# Refining a minibinder against the Avd protein

The target is the diversity-generating retroelement protein Avd from a Candidatus Saccharibacteria bacterium.

Target sequence: MATTSSAKTASDELLIHTKMVDFLAWLFPILNTFPKNQRMVMCQQISNSALDCLRLIVSARNARSPSKRSSLLFELNVELEVLRKLLSVAHTIGFLNAKRTENGMKQLLELGKMCGGWIKRYDQA

Starting binder sequence: MSKRYSFEETLELLIDAIRNFIRTGDTSGLKVAEDAVKAVDGNPDDLKILRDLLKILRRLVRERDRD

In silico complex, binder last:
């Protein structure tokens, strides 16, 4: 009936959701510290990208075909890279200090590794 | 008997509430999101995602309102 492989797969999906939510919980209070005159542009770009990552994770979990799931996970990889670049811009313009930038980059790379592992488990021949 | 919100509708309400709060400080989305989470039906993993997001929104509103 139940298999160890199926149980591990469900646990992996929960792990990436948990890590994404942890990242949002860390990120969003920091965005509130950005200067008000530029908050609308930069905060909107960063928050939209981060929330799109969450949408892609949920959509990939609920995808009805392996082909659609792989496409969504590829989009997730791209969006994680975009988000890393946005954090780099925020650092360059002085809104995000070096320690926060490094922590954000580490978390996004971890999410990318989880995304890659998810692709490998479902898209293998 | 009547369950009004799907997981996806509630997720969109939560995402919109968080985005609007971060962008403008508008807190009106919090009550809407709380009501939607109470009315949602879904598996335990989906409900945990929604509750965790609601917790994030509550924390953001609480911290900013204490200015």
């Amino acid at each position: 009936m139940a298999t160890t492989s199926s149980a591990k797969t469900a646990s992996d999906e929960l792990l990436i959701h948990t890590k994404m939510v942890d990242f949002l919980a860390w990120l969003f209070p920091i965005l509130n510290t950005f200067p008000k005159n530029q908050r609308m542009v930069m905060c909107q770009q960063i928050s939209n990208s981060a929330l799109d990552c969450l949408r892609l994770i949920v959509s990939a979990r609920n995808a009805r075909s392996p082909s659609k799931r792989s496409s969504l996970l590829f989009e997730l990889n791209v969006e994680l890279e975009v988000l890393r670049k946005l954090l780099s811009v925020a650092h360059t313009i002085g809104f995000l200090n070096a320690k926060r930038t490094e922590n954000g980059m580490k978390q996004l790379l971890e999410l990318g590794k989880m995304c890659g592992g998810w692709i490998k488990r479902y898209d293998q021949a | 008997m009547s369950k009004r919100y799907s997981f996806e509708e509630t997720l969109e309400l939560l995402i919109d509430a968080i985005r609007n709060f971060i962008r403008t400080g508008d807190t009106s989305g919090l009550k809407v999101a709380e009501d939607a989470v109470k009315a949602v039906d879904g598996n335990p993993d989906d409900l945990k995602i929604l509750r965790d997001l609601l917790k994030i929104l509550r924390r953001l509103v609480r911290e900013r309102d204490r200015d």

All structures and effects on binding described here are computed predictions, not laboratory measurements.

## The binder's third helix

Trial 1 makes the mutation D52→K in binder helix 3, where the aspartate rests against the target's V21. The modelled interface improves, and K52 is carried forward. The lysine still touches V21 and adds a salt bridge to the target's D22, so the likely gain is a positive charge replacing a negative one beside an acidic residue. Other contacts shift too: binder E8 gains a hydrogen bond to the target's N62, while binder L60 loses touch with the target's P29.

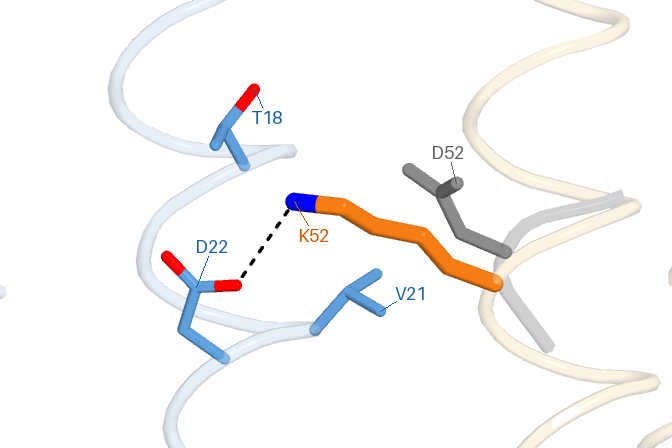
Binder D52→K beside target T18, V21 and D22, with the old side chain gray, the new one orange and target residues blue. Only one of the repeated predictions is pictured each time, with dashes for its possible hydrogen bonds; the text follows the consensus of the predictions, so the two can differ.

Farther along the helix, trial 2 applies L60→Q to a leucine lying against the target's F28. This improves the modelled interface, so Q60 joins the best design so far. Glutamine keeps the contact and forms a hydrogen bond to the backbone of F28. Leucine's side chain cannot make such a bond, which probably accounts for the difference.

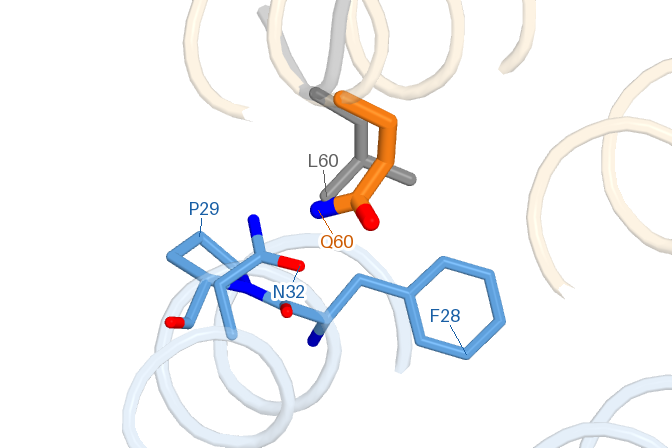
Binder L60→Q with target F28, P29 and N32.

## Charged and nonpolar contacts across helices 1 and 3

Trial 3 tests E12→W in binder helix 1, replacing a glutamate that lies along the target's R55 and forms a salt bridge with it. The modelled interface deteriorates, and E12 stays. Tryptophan still touches R55 but has no charge to pair with it, suggesting that a large ring is a poor substitute for the salt bridge.

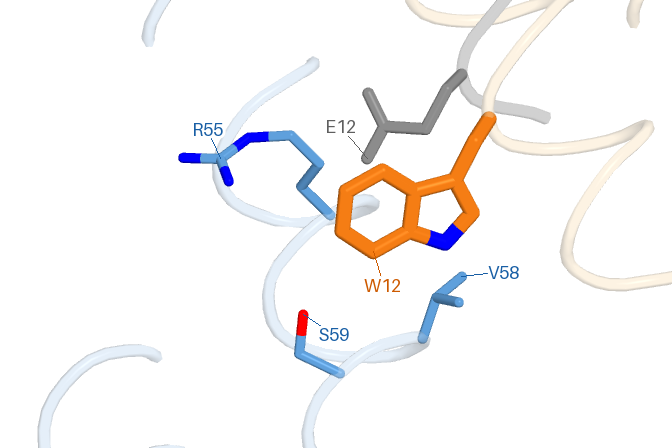
Binder E12→W with target R55, V58 and S59.

In trial 4, I49→F alters a helix 3 isoleucine that contacts the target's H17. The modelled interface deteriorates sharply, and the mutation is dropped. Phenylalanine leaves H17 and meets the target's V21 and L54 instead. The ring may be too bulky to sit where isoleucine does, and its new nonpolar contacts apparently do not compensate.

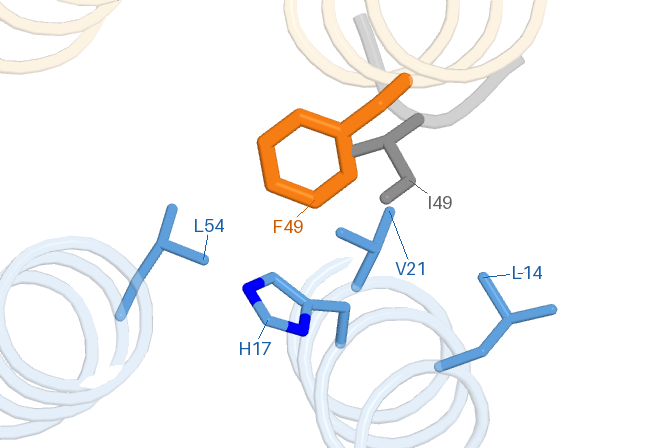
Binder I49→F with target L14, H17, V21 and L54.

Trial 5 introduces R19→M in helix 1. In the best design so far, this arginine touches and hydrogen-bonds to the target's N48, forms a salt bridge with the target's D52, and sits near the like charge of the target's R55. With methionine the modelled interface deteriorates, so the mutation is discarded. M19 touches the target's N48 and L51 but makes neither polar bond. Losing those attractions seems to cost more than is gained by removing any repulsion from R55.

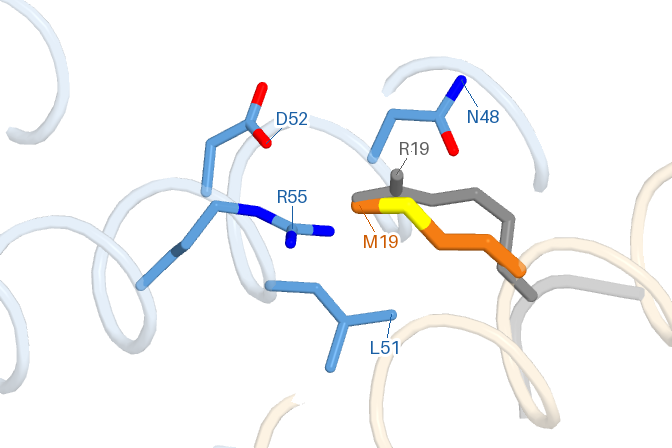
Binder R19→M with target N48, L51, D52 and R55.

Trial 6 returns to helix 3 with K52→R, where the lysine touches the target's V21 and pairs with its D22. The modelled interface improves, and R52 is adopted. Arginine preserves both interactions and also rests against D22. Its longer reach and broad, flat charged group plausibly make a closer fit with the acid.

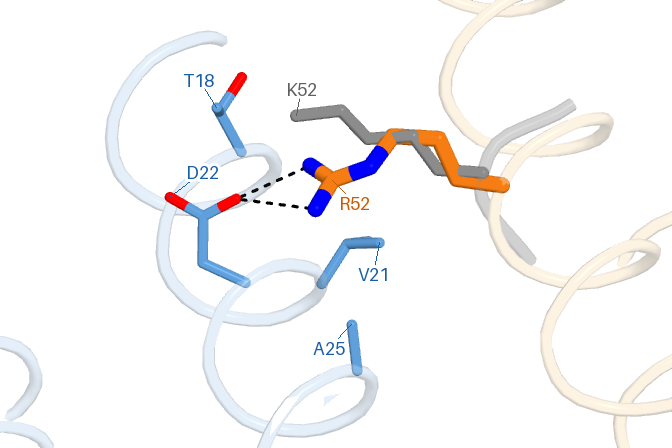
Binder K52→R with target T18, V21, D22 and A25.

In trial 7, Q60→L restores the starting residue in place of the glutamine that touches the target's F28 and bonds to its backbone. The modelled interface deteriorates, leaving Q60 in place. Leucine contacts the target's F28 and N32, but the backbone hydrogen bond is gone, which is the likely cost. A hydrogen bond from binder E63 to the target's N32 also disappears.

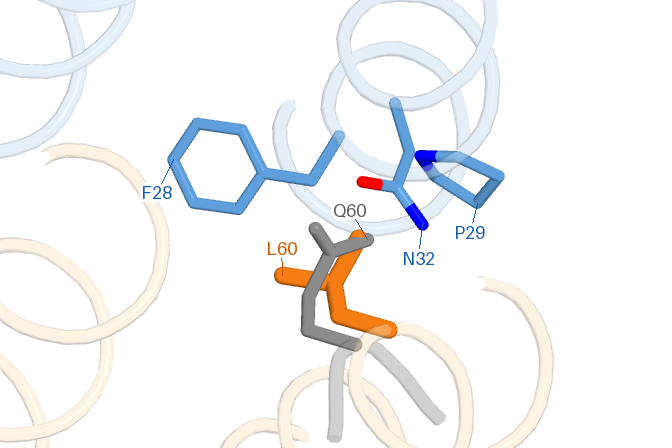
Binder Q60→L with target F28, P29 and N32.

Trial 8 makes I15→R at a helix 1 isoleucine nestled against the target's L51 and R55. The result is a large deterioration of the modelled interface, and I15 is retained. Arginine keeps both contacts and even forms a salt bridge with the target's D52. However, it puts a positive charge beside R55, and binder D16 loses its salt bridge to that residue. The new charge pair probably cannot repay the disturbance to its neighbours.

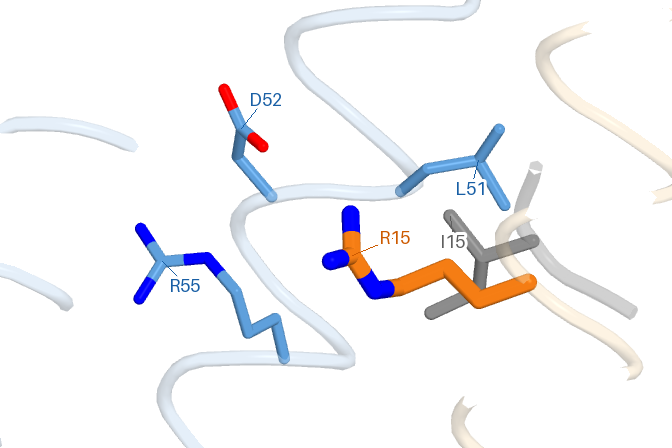
Binder I15→R with target L51, D52 and R55.

With I56→V, trial 9 shortens a helix 3 side chain that touches the target's L24, A25 and F28. The modelled interface deteriorates, so I56 remains. Valine reaches A25 and F28 but no longer L24, suggesting that isoleucine's extra carbon helps fill this nonpolar patch. Binder I22 also loses contact with the target's C43 and Q44.

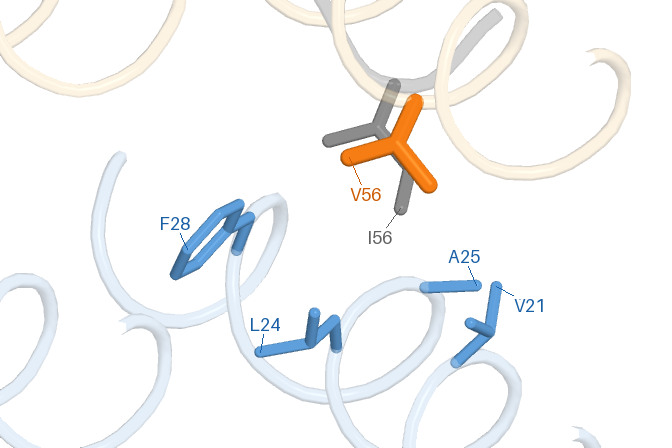
Binder I56→V with target V21, L24, A25 and F28.

One helical turn away, trial 10 tries L53→F at a leucine in contact with the target's L54. Here the modelled interface deteriorates markedly, and the leucine is kept. Phenylalanine touches the target's L24 and L51 as well as L54, yet binder I22 loses the target's F28 and C43. The ring may act as a wedge, gaining local contacts while unseating helix 1.

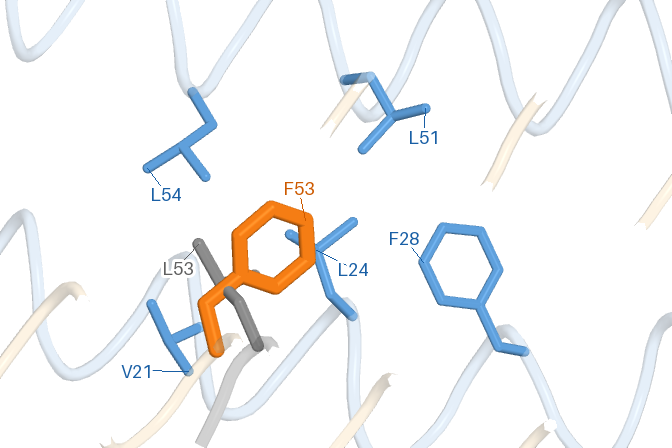
Binder L53→F with target V21, L24, F28, L51 and L54.

## Helix 1 against the target's L51 and F28

Trial 11 applies R19→K to the arginine that hydrogen-bonds to the target's N48, pairs with its D52 and lies near its R55. The modelled interface improves, and K19 enters the best design so far. Lysine gives up the hydrogen bond and remains near R55, but it keeps the salt bridge and touches the target's L51 as well as N48. Binder E12 also settles against R55. Since methionine reaches L51 too and fares worse, the likely advantage is combining that nonpolar contact with a positive charge.

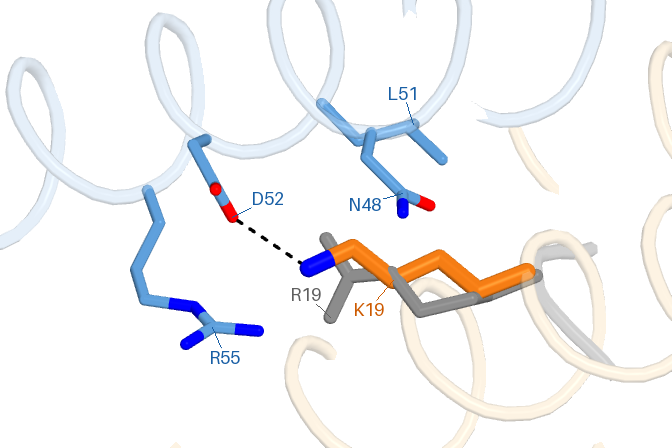
Binder R19→K with target N48, L51, D52 and R55.

In trial 12, I15→Y replaces the isoleucine beside the target's L51 and R55. The modelled interface deteriorates steeply, and the tyrosine is rejected. It touches both residues and adds hydrogen bonding to the target's backbone, but binder E12 no longer rests against R55 and binder I22 loses the target's F28. Together with the arginine result, this suggests that the site favors a compact nonpolar side chain.

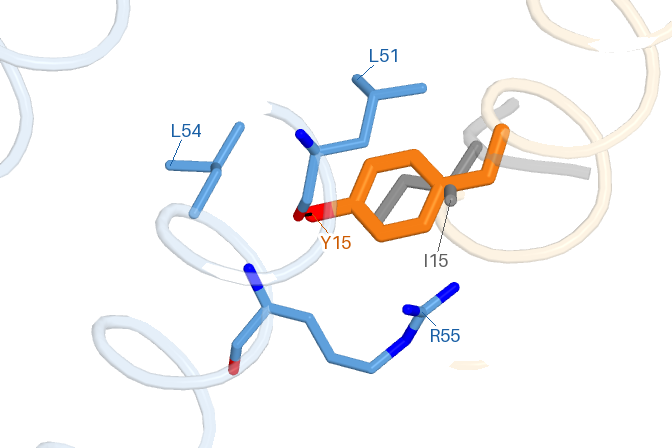
Binder I15→Y with target L51, L54 and R55.

Trial 13 tests I22→Y, where the isoleucine contacts the target's F28 and Q44. A large deterioration of the modelled interface follows, so I22 stays. Tyrosine keeps F28 and trades Q44 for the target's C43 and S47. Elsewhere, binder Q60 gains a hydrogen bond to the target's N32, and binder D67 a salt bridge to its R39. These contacts do not explain the result, though the ring may simply be too large.

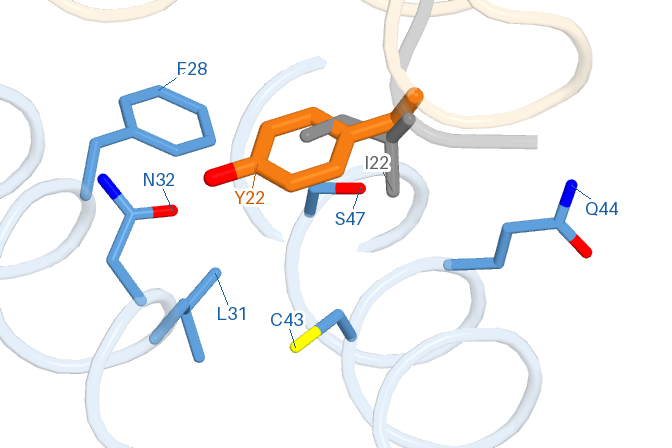
Binder I22→Y with target F28, L31, N32, C43, Q44 and S47.

The mutation in trial 14 is I18→V, at an isoleucine touching the target's F28 and L51. The modelled interface deteriorates, and I18 is kept. Valine has the same partners, so the contacts offer no clear reason; it may fill the space between them less snugly.

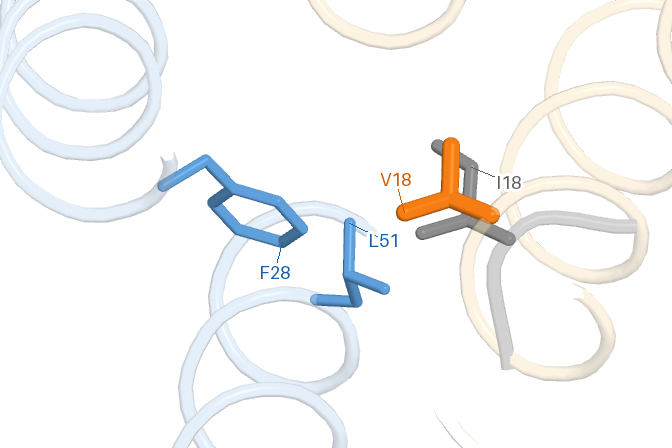
Binder I18→V with target F28 and L51.

## The edges of the interface

Trial 15 repeats Q60→L, now with K19 present, replacing the glutamine that touches and hydrogen-bonds to the target's F28. Again the modelled interface deteriorates and Q60 is retained. Leucine touches F28 without bonding to its backbone. No other contacts change this time, strengthening the inference that this hydrogen bond matters.

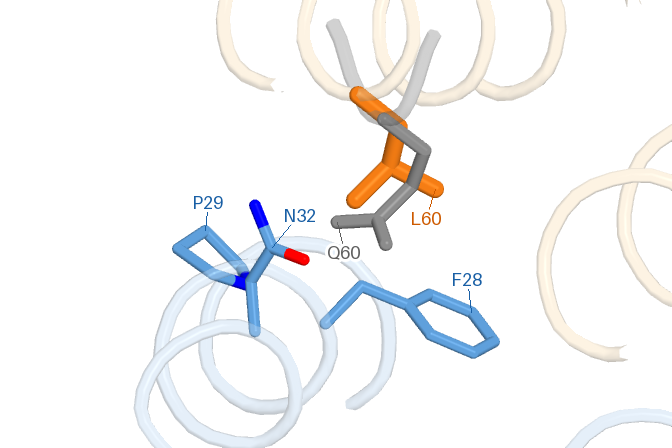
Binder Q60→L beside target F28, P29 and N32.

Trial 16 makes F7→A near the start of helix 1, where the phenylalanine leans on the target's V58. The modelled interface deteriorates severely, and F7 stays. Alanine makes no consistent contact with the target, and distant binder E63 loses its hydrogen bond to the target's N32. The ring probably anchors this end of the binder.

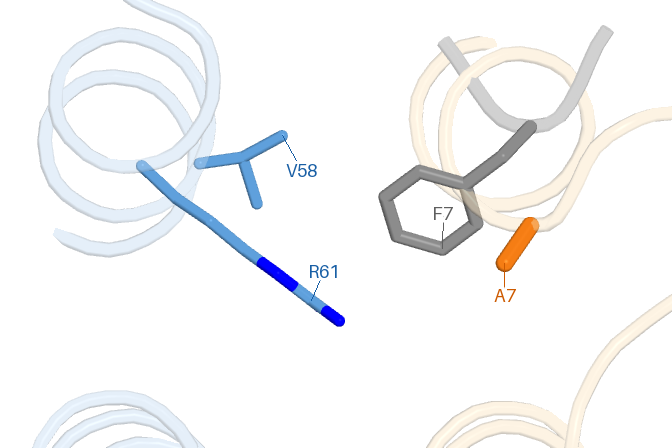
Binder F7→A with target V58 and R61.

## What this target wants from a binder

The best design overall carries R19→K + D52→R + L60→Q. Its modelled interface is greatly improved over the start and is predicted with confidence.

Final binder sequence: MSKRYSFEETLELLIDAIKNFIRTGDTSGLKVAEDAVKAVDGNPDDLKILRRLLKILRRQVRERDRD

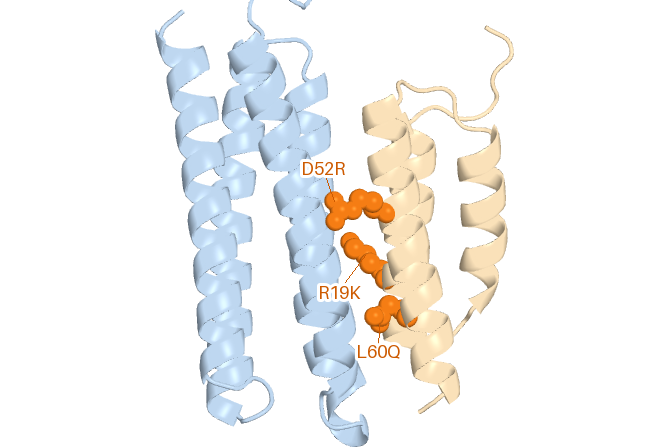
The final complex, with the target pale blue, the binder pale orange and side chains that differ from the start as orange spheres.

The predictions favor a nonpolar core of closely matched size. On binder helix 1, F7 and L11 cover the target's V58, I15 meets its L51 and R55, and I18 and I22 contact its F28. On helix 3, I49 meets the target's H17, L53 its L54, and I56 its L24, A25 and F28.

Around that core, they favor polar side chains with specific partners: glutamate at binder position 12 for the target's R55, lysine at 19 for its D52, arginine ahead of lysine at 52 for its D22, and glutamine at 60 for its F28 backbone.

The largest predicted penalties come from aromatic rings at binder positions 15, 22, 49 and 53, arginine at 15, and loss of the ring at 7. The predictions also argue against trimming I18 or I56 to valine, removing the charge at 12 or 19, and putting leucine at 60. They favor adding polar interactions at the margins while leaving the fit of the core undisturbed.